Client: The target is a toxin from Sphingomonadales: MRDIRLTRAAERDIGDIERFSAAEFGSAATFEYLTGLHEAMAHLRNFPGLGVPRDDLKPDVRSLRYASHRIYYRPMPRGILIQRILHYARQVRREMLDDR

The starting binder is a nanobody, numbered sequentially: QVQLVESGGGLVQAGGSLRLSCTASGYTFSFAAMAWYRQAPGKERELVAAINVLGTTLYADSVKGRFTISRDNTKNTVSLQMDSLKPEDTAVYYCNARFRDFLSGRKYNFWGQGTQVTVSS

Consultant: Every structure and effect here comes from comparing computed models, not from measurement.

Client: Is the T57->V/R98->T variant predicted to bind less or more avidly than the starting design?

Consultant: Far less avidly, with no reliable pose. The binder's R98, in CDR3, forms a salt bridge with target E32, which neutral threonine cannot replace. T57, in CDR2, only grazes target F31, so the lost charge pair is the likelier cause.

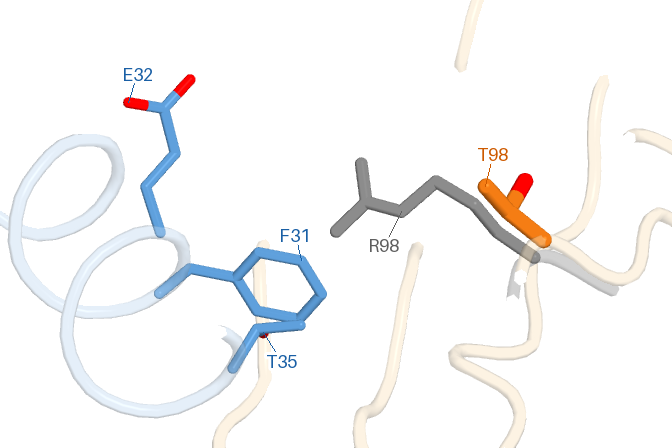
R98->T near target F31, E32 and T35, with the old side chain gray, the new one orange and target residues blue. Here and below, any dashes link polar atoms that lie close in one sampled model; the text counts only contacts that most of the models share.

Client: Does L58->F/R98->Q strengthen predicted binding?

Consultant: No, it gets much weaker, and the model cannot place the binder with confidence. L58, in CDR2, rests against target S27, A28 and F31, where a ring may be too bulky. Glutamine can hydrogen-bond but has no charge to offer target E32.

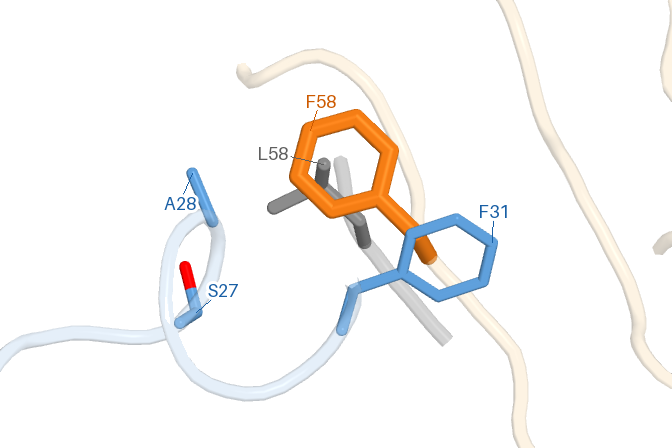
L58->F beside target S27, A28 and F31.

Client: Does T56->R/F102->N make the modelled association less stable?

Consultant: Yes, it becomes less stable. In CDR2, position 56 trades packing against target F31 and L34 for a salt bridge with E18. In CDR3, N102 keeps touching target H43 and adds a backbone hydrogen bond there, but loses the ring's contact with E39. The new polar links apparently do not repay the lost packing.

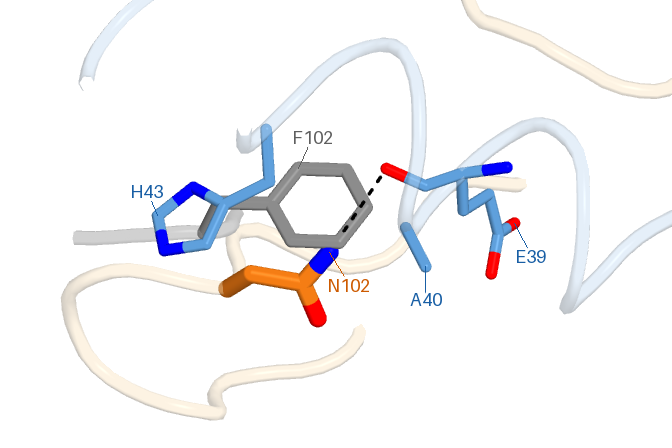
F102->N near target E39, A40 and H43, with the old binder laid onto the new pose.

Client: Does F102->L/L103->M leave the predicted affinity intact?

Consultant: Yes, it is about the same. L102 still lies against target E39 and H43, while M103 keeps the contact with target F47 and adds H43. This part of CDR3 seems to tolerate other hydrophobic side chains. Without a gain, the starting design remains the running best.

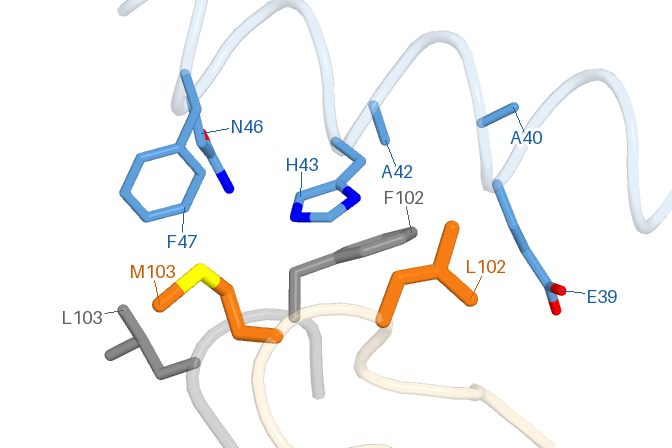
F102->L/L103->M near target E39, H43 and F47.

Client: Should N52->L/L58->M make the binder stick better?

Consultant: No, predicted binding is far worse, with no settled pose. N52, in CDR2, touches target F31 and hydrogen-bonds to T35, a bond leucine's side chain cannot make. Methionine also puts a longer, more flexible chain at 58, so the blame cannot be divided.

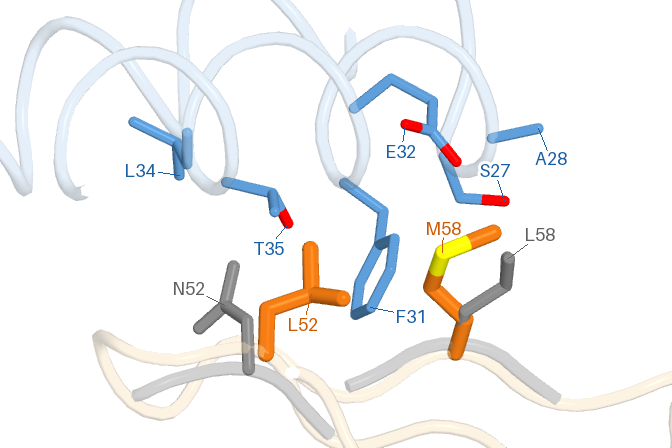
N52->L/L58->M near target S27, F31 and T35, with the variant laid onto the earlier design's pose.

Client: Predict the consequence of I51->E/R98->K for target engagement.

Consultant: Probably much weaker engagement, and no dependable pose emerges. Lysine keeps the charge facing target E32 but lacks arginine's reach and forked hydrogen bonding. I51 hardly meets target F31, yet it usually points into a nanobody's core, where glutamate could disturb CDR2. Lysine alone might therefore behave differently.

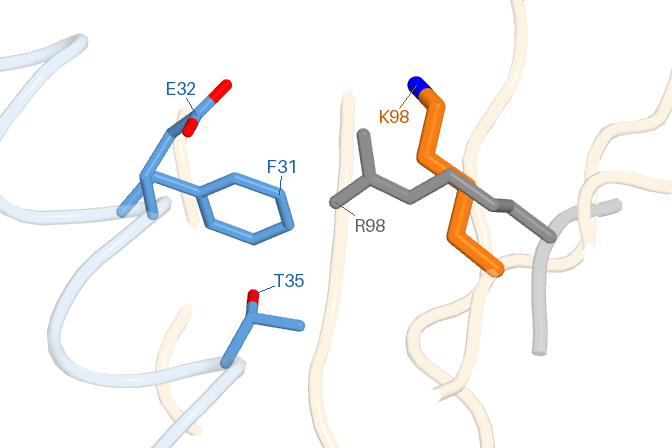
R98->K near target F31, E32 and T35.

Client: Is L54->M/L58->V expected to bind less or more avidly than the running best?

Consultant: Far less avidly, without a credible pose. L54, in CDR2, sits against target L34 and H38, and L58 against S27, A28 and F31. Both replacements are hydrophobic, so shape may be the issue: methionine is more flexible, while valine is shorter and branches near the backbone.

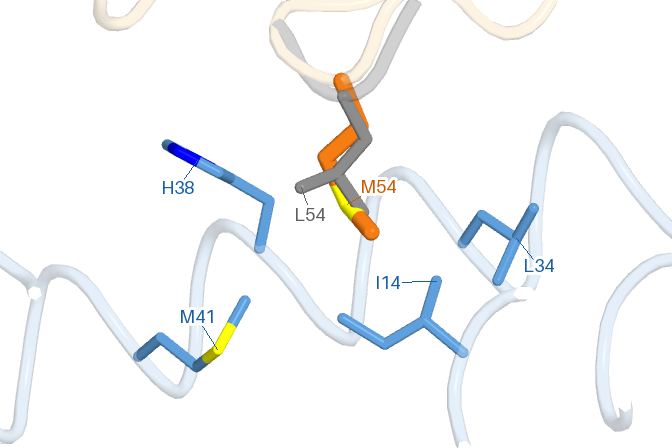
L54->M among target I14, L34, H38 and M41.

Client: Does A50->F/L58->T strengthen binding in the model?

Consultant: No, binding weakens sharply and the pose is uncertain. The binder's small A50 and its L58 both touch target F31. A ring at 50 could crowd that residue, while threonine at 58 offers it less nonpolar surface.

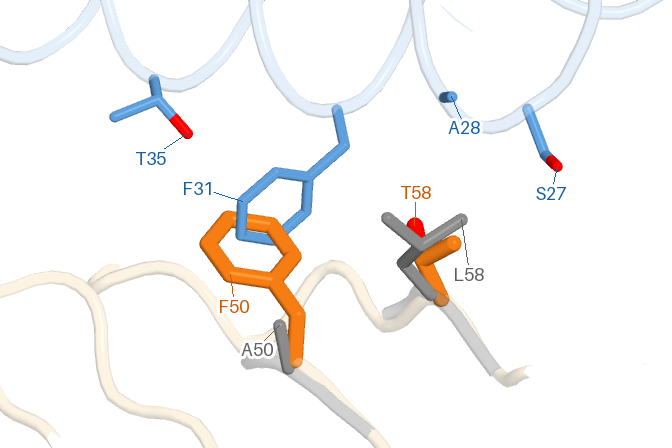
A50->F/L58->T near target S27, A28 and F31, with the variant laid onto the earlier design's pose.

Client: Does Y27->M/L58->G make the predicted association less stable?

Consultant: Yes, much less stable, with no convincing placement. Methionine replaces the CDR1 ring that leans on target M1. Glycine removes the side chain covering target S27, A28 and F31, and may loosen the binder's backbone too.

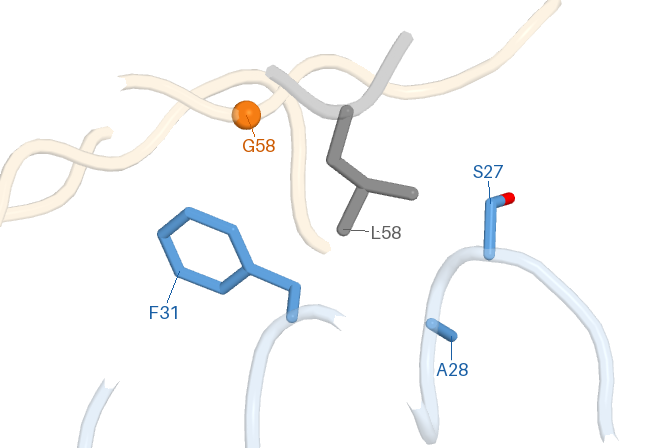
L58->G beside target S27, A28 and F31.

Client: Does A50->P/L58->I leave the computed affinity intact?

Consultant: No, it drops steeply, and the binder finds no trustworthy pose. Both positions meet target F31 in the running best. Proline removes a backbone hydrogen-bond donor and may distort the strand leading into CDR2, while isoleucine shifts the branch point at 58.

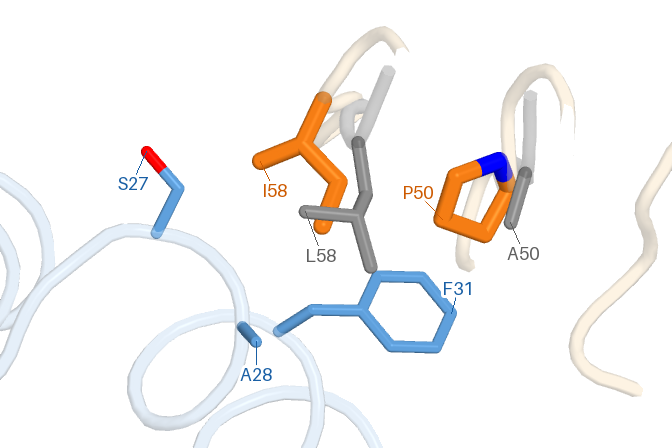
A50->P/L58->I near target S27, A28 and F31.

Client: Is F29->Y/F31->L likely to make the binder stick better?

Consultant: Yes, predicted binding improves, and this becomes the running best. In CDR1, the binder's F31 lies against target R45, whereas L31 only brushes H38, A42 and R45. Neither residue at 29 makes a lasting contact. N52 gains packing against target T35, and F102 loses it against E39. These contacts do not clearly explain the gain.

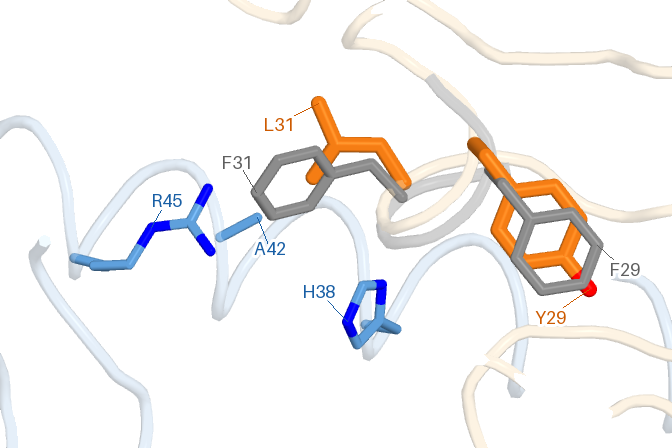
F29->Y/F31->L near target H38, A42 and R45.

Client: What does R98->E/F102->N do to predicted engagement?

Consultant: Probably much weaker engagement. E98 loses the salt bridge with target E32 and holds no steady contact, as might be expected of like charges. N102 still touches target H43, and the binder's R100 now meets E39. Charge reversal is the natural suspect, though N102 also appears in an earlier weaker variant.

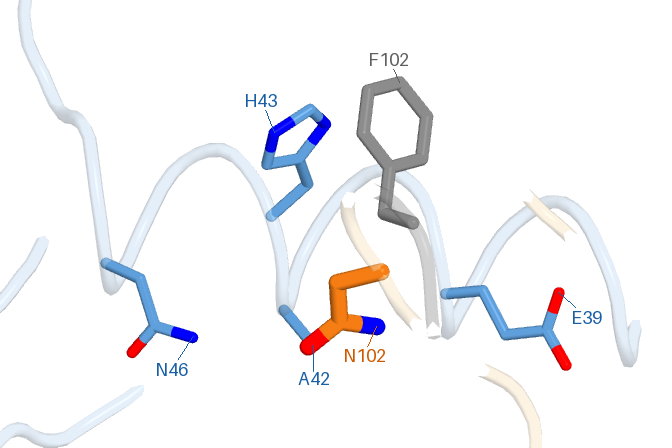
F102->N near target E39, A42, H43 and N46.

Client: Would L54->I/R98->F bind less or more avidly than the running best?

Consultant: Far less avidly, by prediction, with the pose unresolved. L54 now nestles against target L34, H38 and M41, which isoleucine may fit differently. F98 cannot pair with target E32. Every round replacing R98 so far fares badly, though always with a second change.

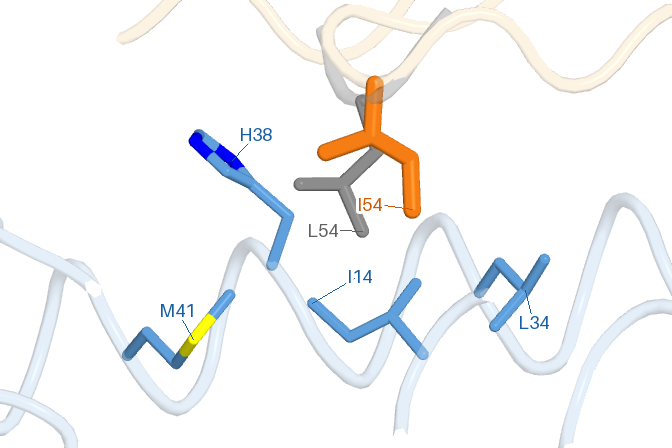
L54->I among target I14, L34, H38 and M41.

Client: Does S30->E/V53->I strengthen the modelled binding?

Consultant: Yes, it strengthens it, and both changes carry forward. S30, in CDR1, just skims target H38, while the longer, acidic E30 reaches A42 and forms a salt bridge with R45. In CDR2, I53 touches target H38 as valine does. The binder's A32 and R100 also gain contact with target E39, and F102 with A42. The new charge pair plausibly helps, but is not tested alone.

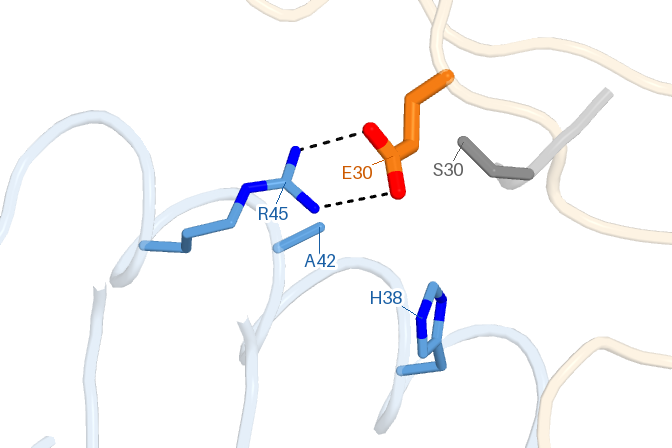
S30->E near target H38, A42 and R45, with the old binder laid onto the new pose.

Client: Is L58->I/K107->P expected to make the association less stable?

Consultant: Yes, far less stable. I58 keeps target S27 and F31 but loses A28. Proline gives up K107's faint contact with target E39 and may bend CDR3. Although E30 gains a hydrogen bond to target H38, E30 and F102 both leave A42 and L54 leaves M41, suggesting a wider shift in fit.

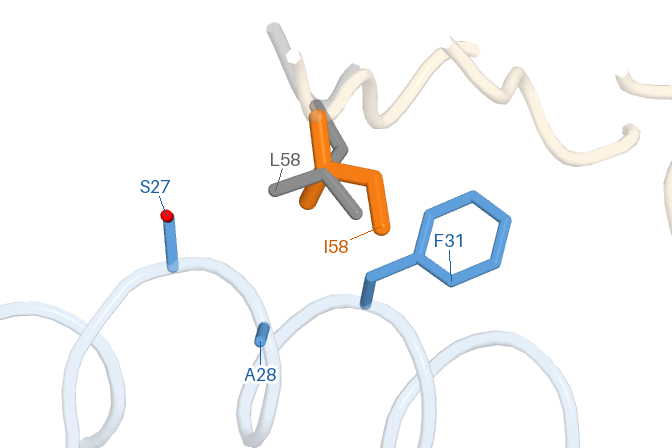
L58->I beside target S27, A28 and F31.

Client: Does A32->P/L54->F leave the predicted affinity intact?

Consultant: It actually increases, giving a new running best. F54 meets the same target residues as leucine, now I14, L34, H38 and M41, and its ring may fill that largely hydrophobic patch better. P32 adds target H38 to its E39 contact and may stiffen CDR1. Y29 now lies against target M1 and R45 and hydrogen-bonds to R2's backbone. The gain comes despite E30 losing target A42 and its R45 salt bridge, and N52 losing its packing against T35.

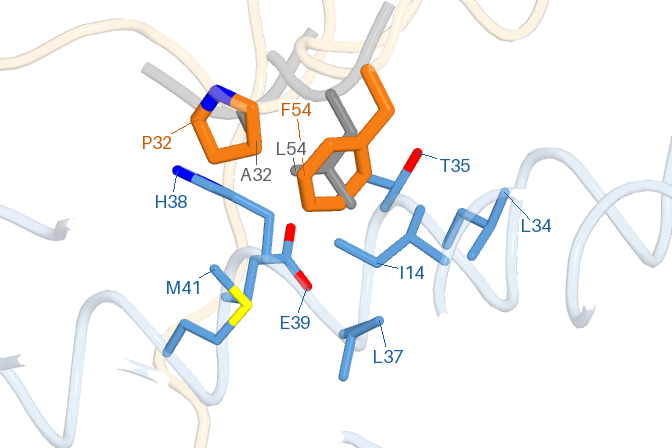
A32->P/L54->F among target I14, L34, H38, E39 and M41.

Client: Should I53->L/L58->N make the binder stick better?

Consultant: No, predicted binding is worse, so neither change is kept. L53 still touches target H38. N58 retains target A28 and F31 and swaps packing against S27 for a hydrogen bond. F102 loses a contact with target Y66, but the local contacts give no clear reason for the decline.

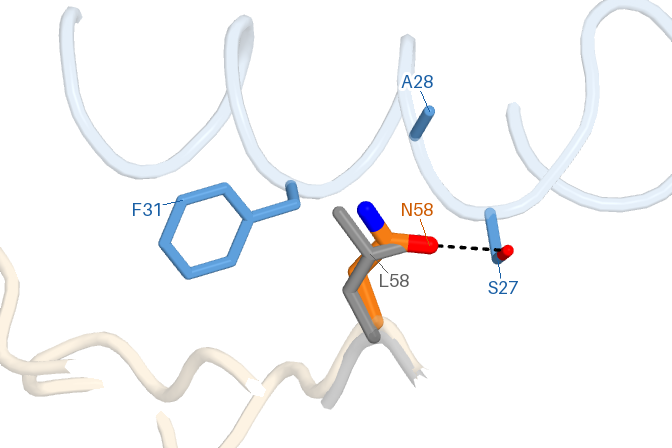
L58->N beside target S27, A28 and F31.

Client: Predict how I53->V/L58->N affects target engagement.

Consultant: Probably stronger engagement, making this the running best. N58 again hydrogen-bonds to target S27 and touches A28 and F31, and F102 again loses Y66. V53 stays against target H38, while E30 now packs against and hydrogen-bonds to H38 and regains its R45 salt bridge. Only position 53 differs from the previous round, so valine is favored over leucine alongside N58, perhaps by leaving room for E30. N58's own contribution remains unknown.

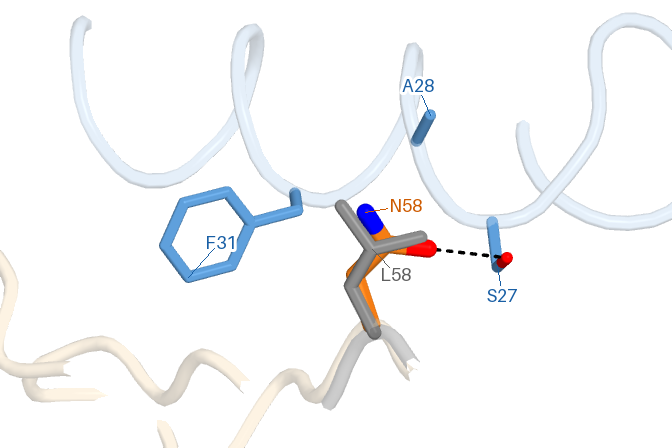
L58->N near target S27, A28 and F31.

Client: Which design comes out best overall?

Consultant: That one, which carries F29->Y/S30->E/F31->L/A32->P/L54->F/L58->N, with 53 back to valine. It has a confidently modelled interface and is predicted to bind far better than the start: QVQLVESGGGLVQAGGSLRLSCTASGYTYELPAMAWYRQAPGKERELVAAINVFGTTNYADSVKGRFTISRDNTKNTVSLQMDSLKPEDTAVYYCNARFRDFLSGRKYNFWGQGTQVTVSS

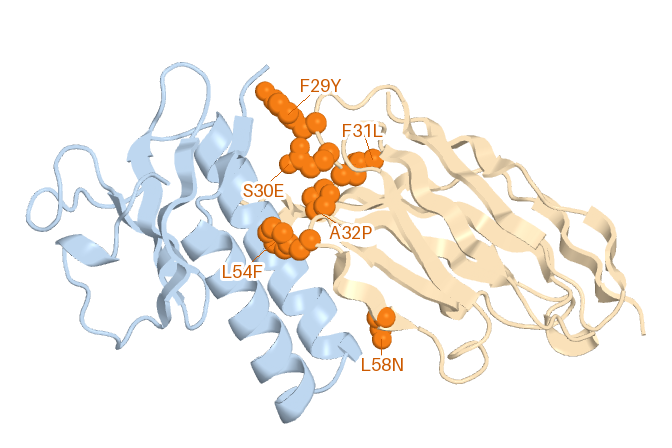
The whole final complex, with the target pale blue, the binder pale orange and side chains that differ from the start as orange spheres.

Client: What does this target want from a binder?

Consultant: The predictions favor close packing along the target helix running through F31, L34 and H38, supported by polar pairs. In the binder's CDR2, that means a small A50 against target F31, a compact V53 against H38, and a large hydrophobic F54 against I14, L34, L37, H38 and M41. N52, T56 and N58 combine packing with hydrogen bonds to target T35, E18 and S27 respectively.

In CDR1, they favor Y29 along target M1, R2 and R45, an acidic E30 facing H38 and R45, and P32 against H38 and E39. In CDR3, R98 and R100 pair with target E32 and E39, while hydrophobic residues at 102 and 103 cover H43.

They disfavor variants that replace R98 or N52, put a ring or proline at 50, shrink 102 to asparagine, or pair L53 with N58. Position 58 looks sensitive, with asparagine the only replacement found in an improved design. Because changes come in pairs, most of these preferences remain inferences about individual residues.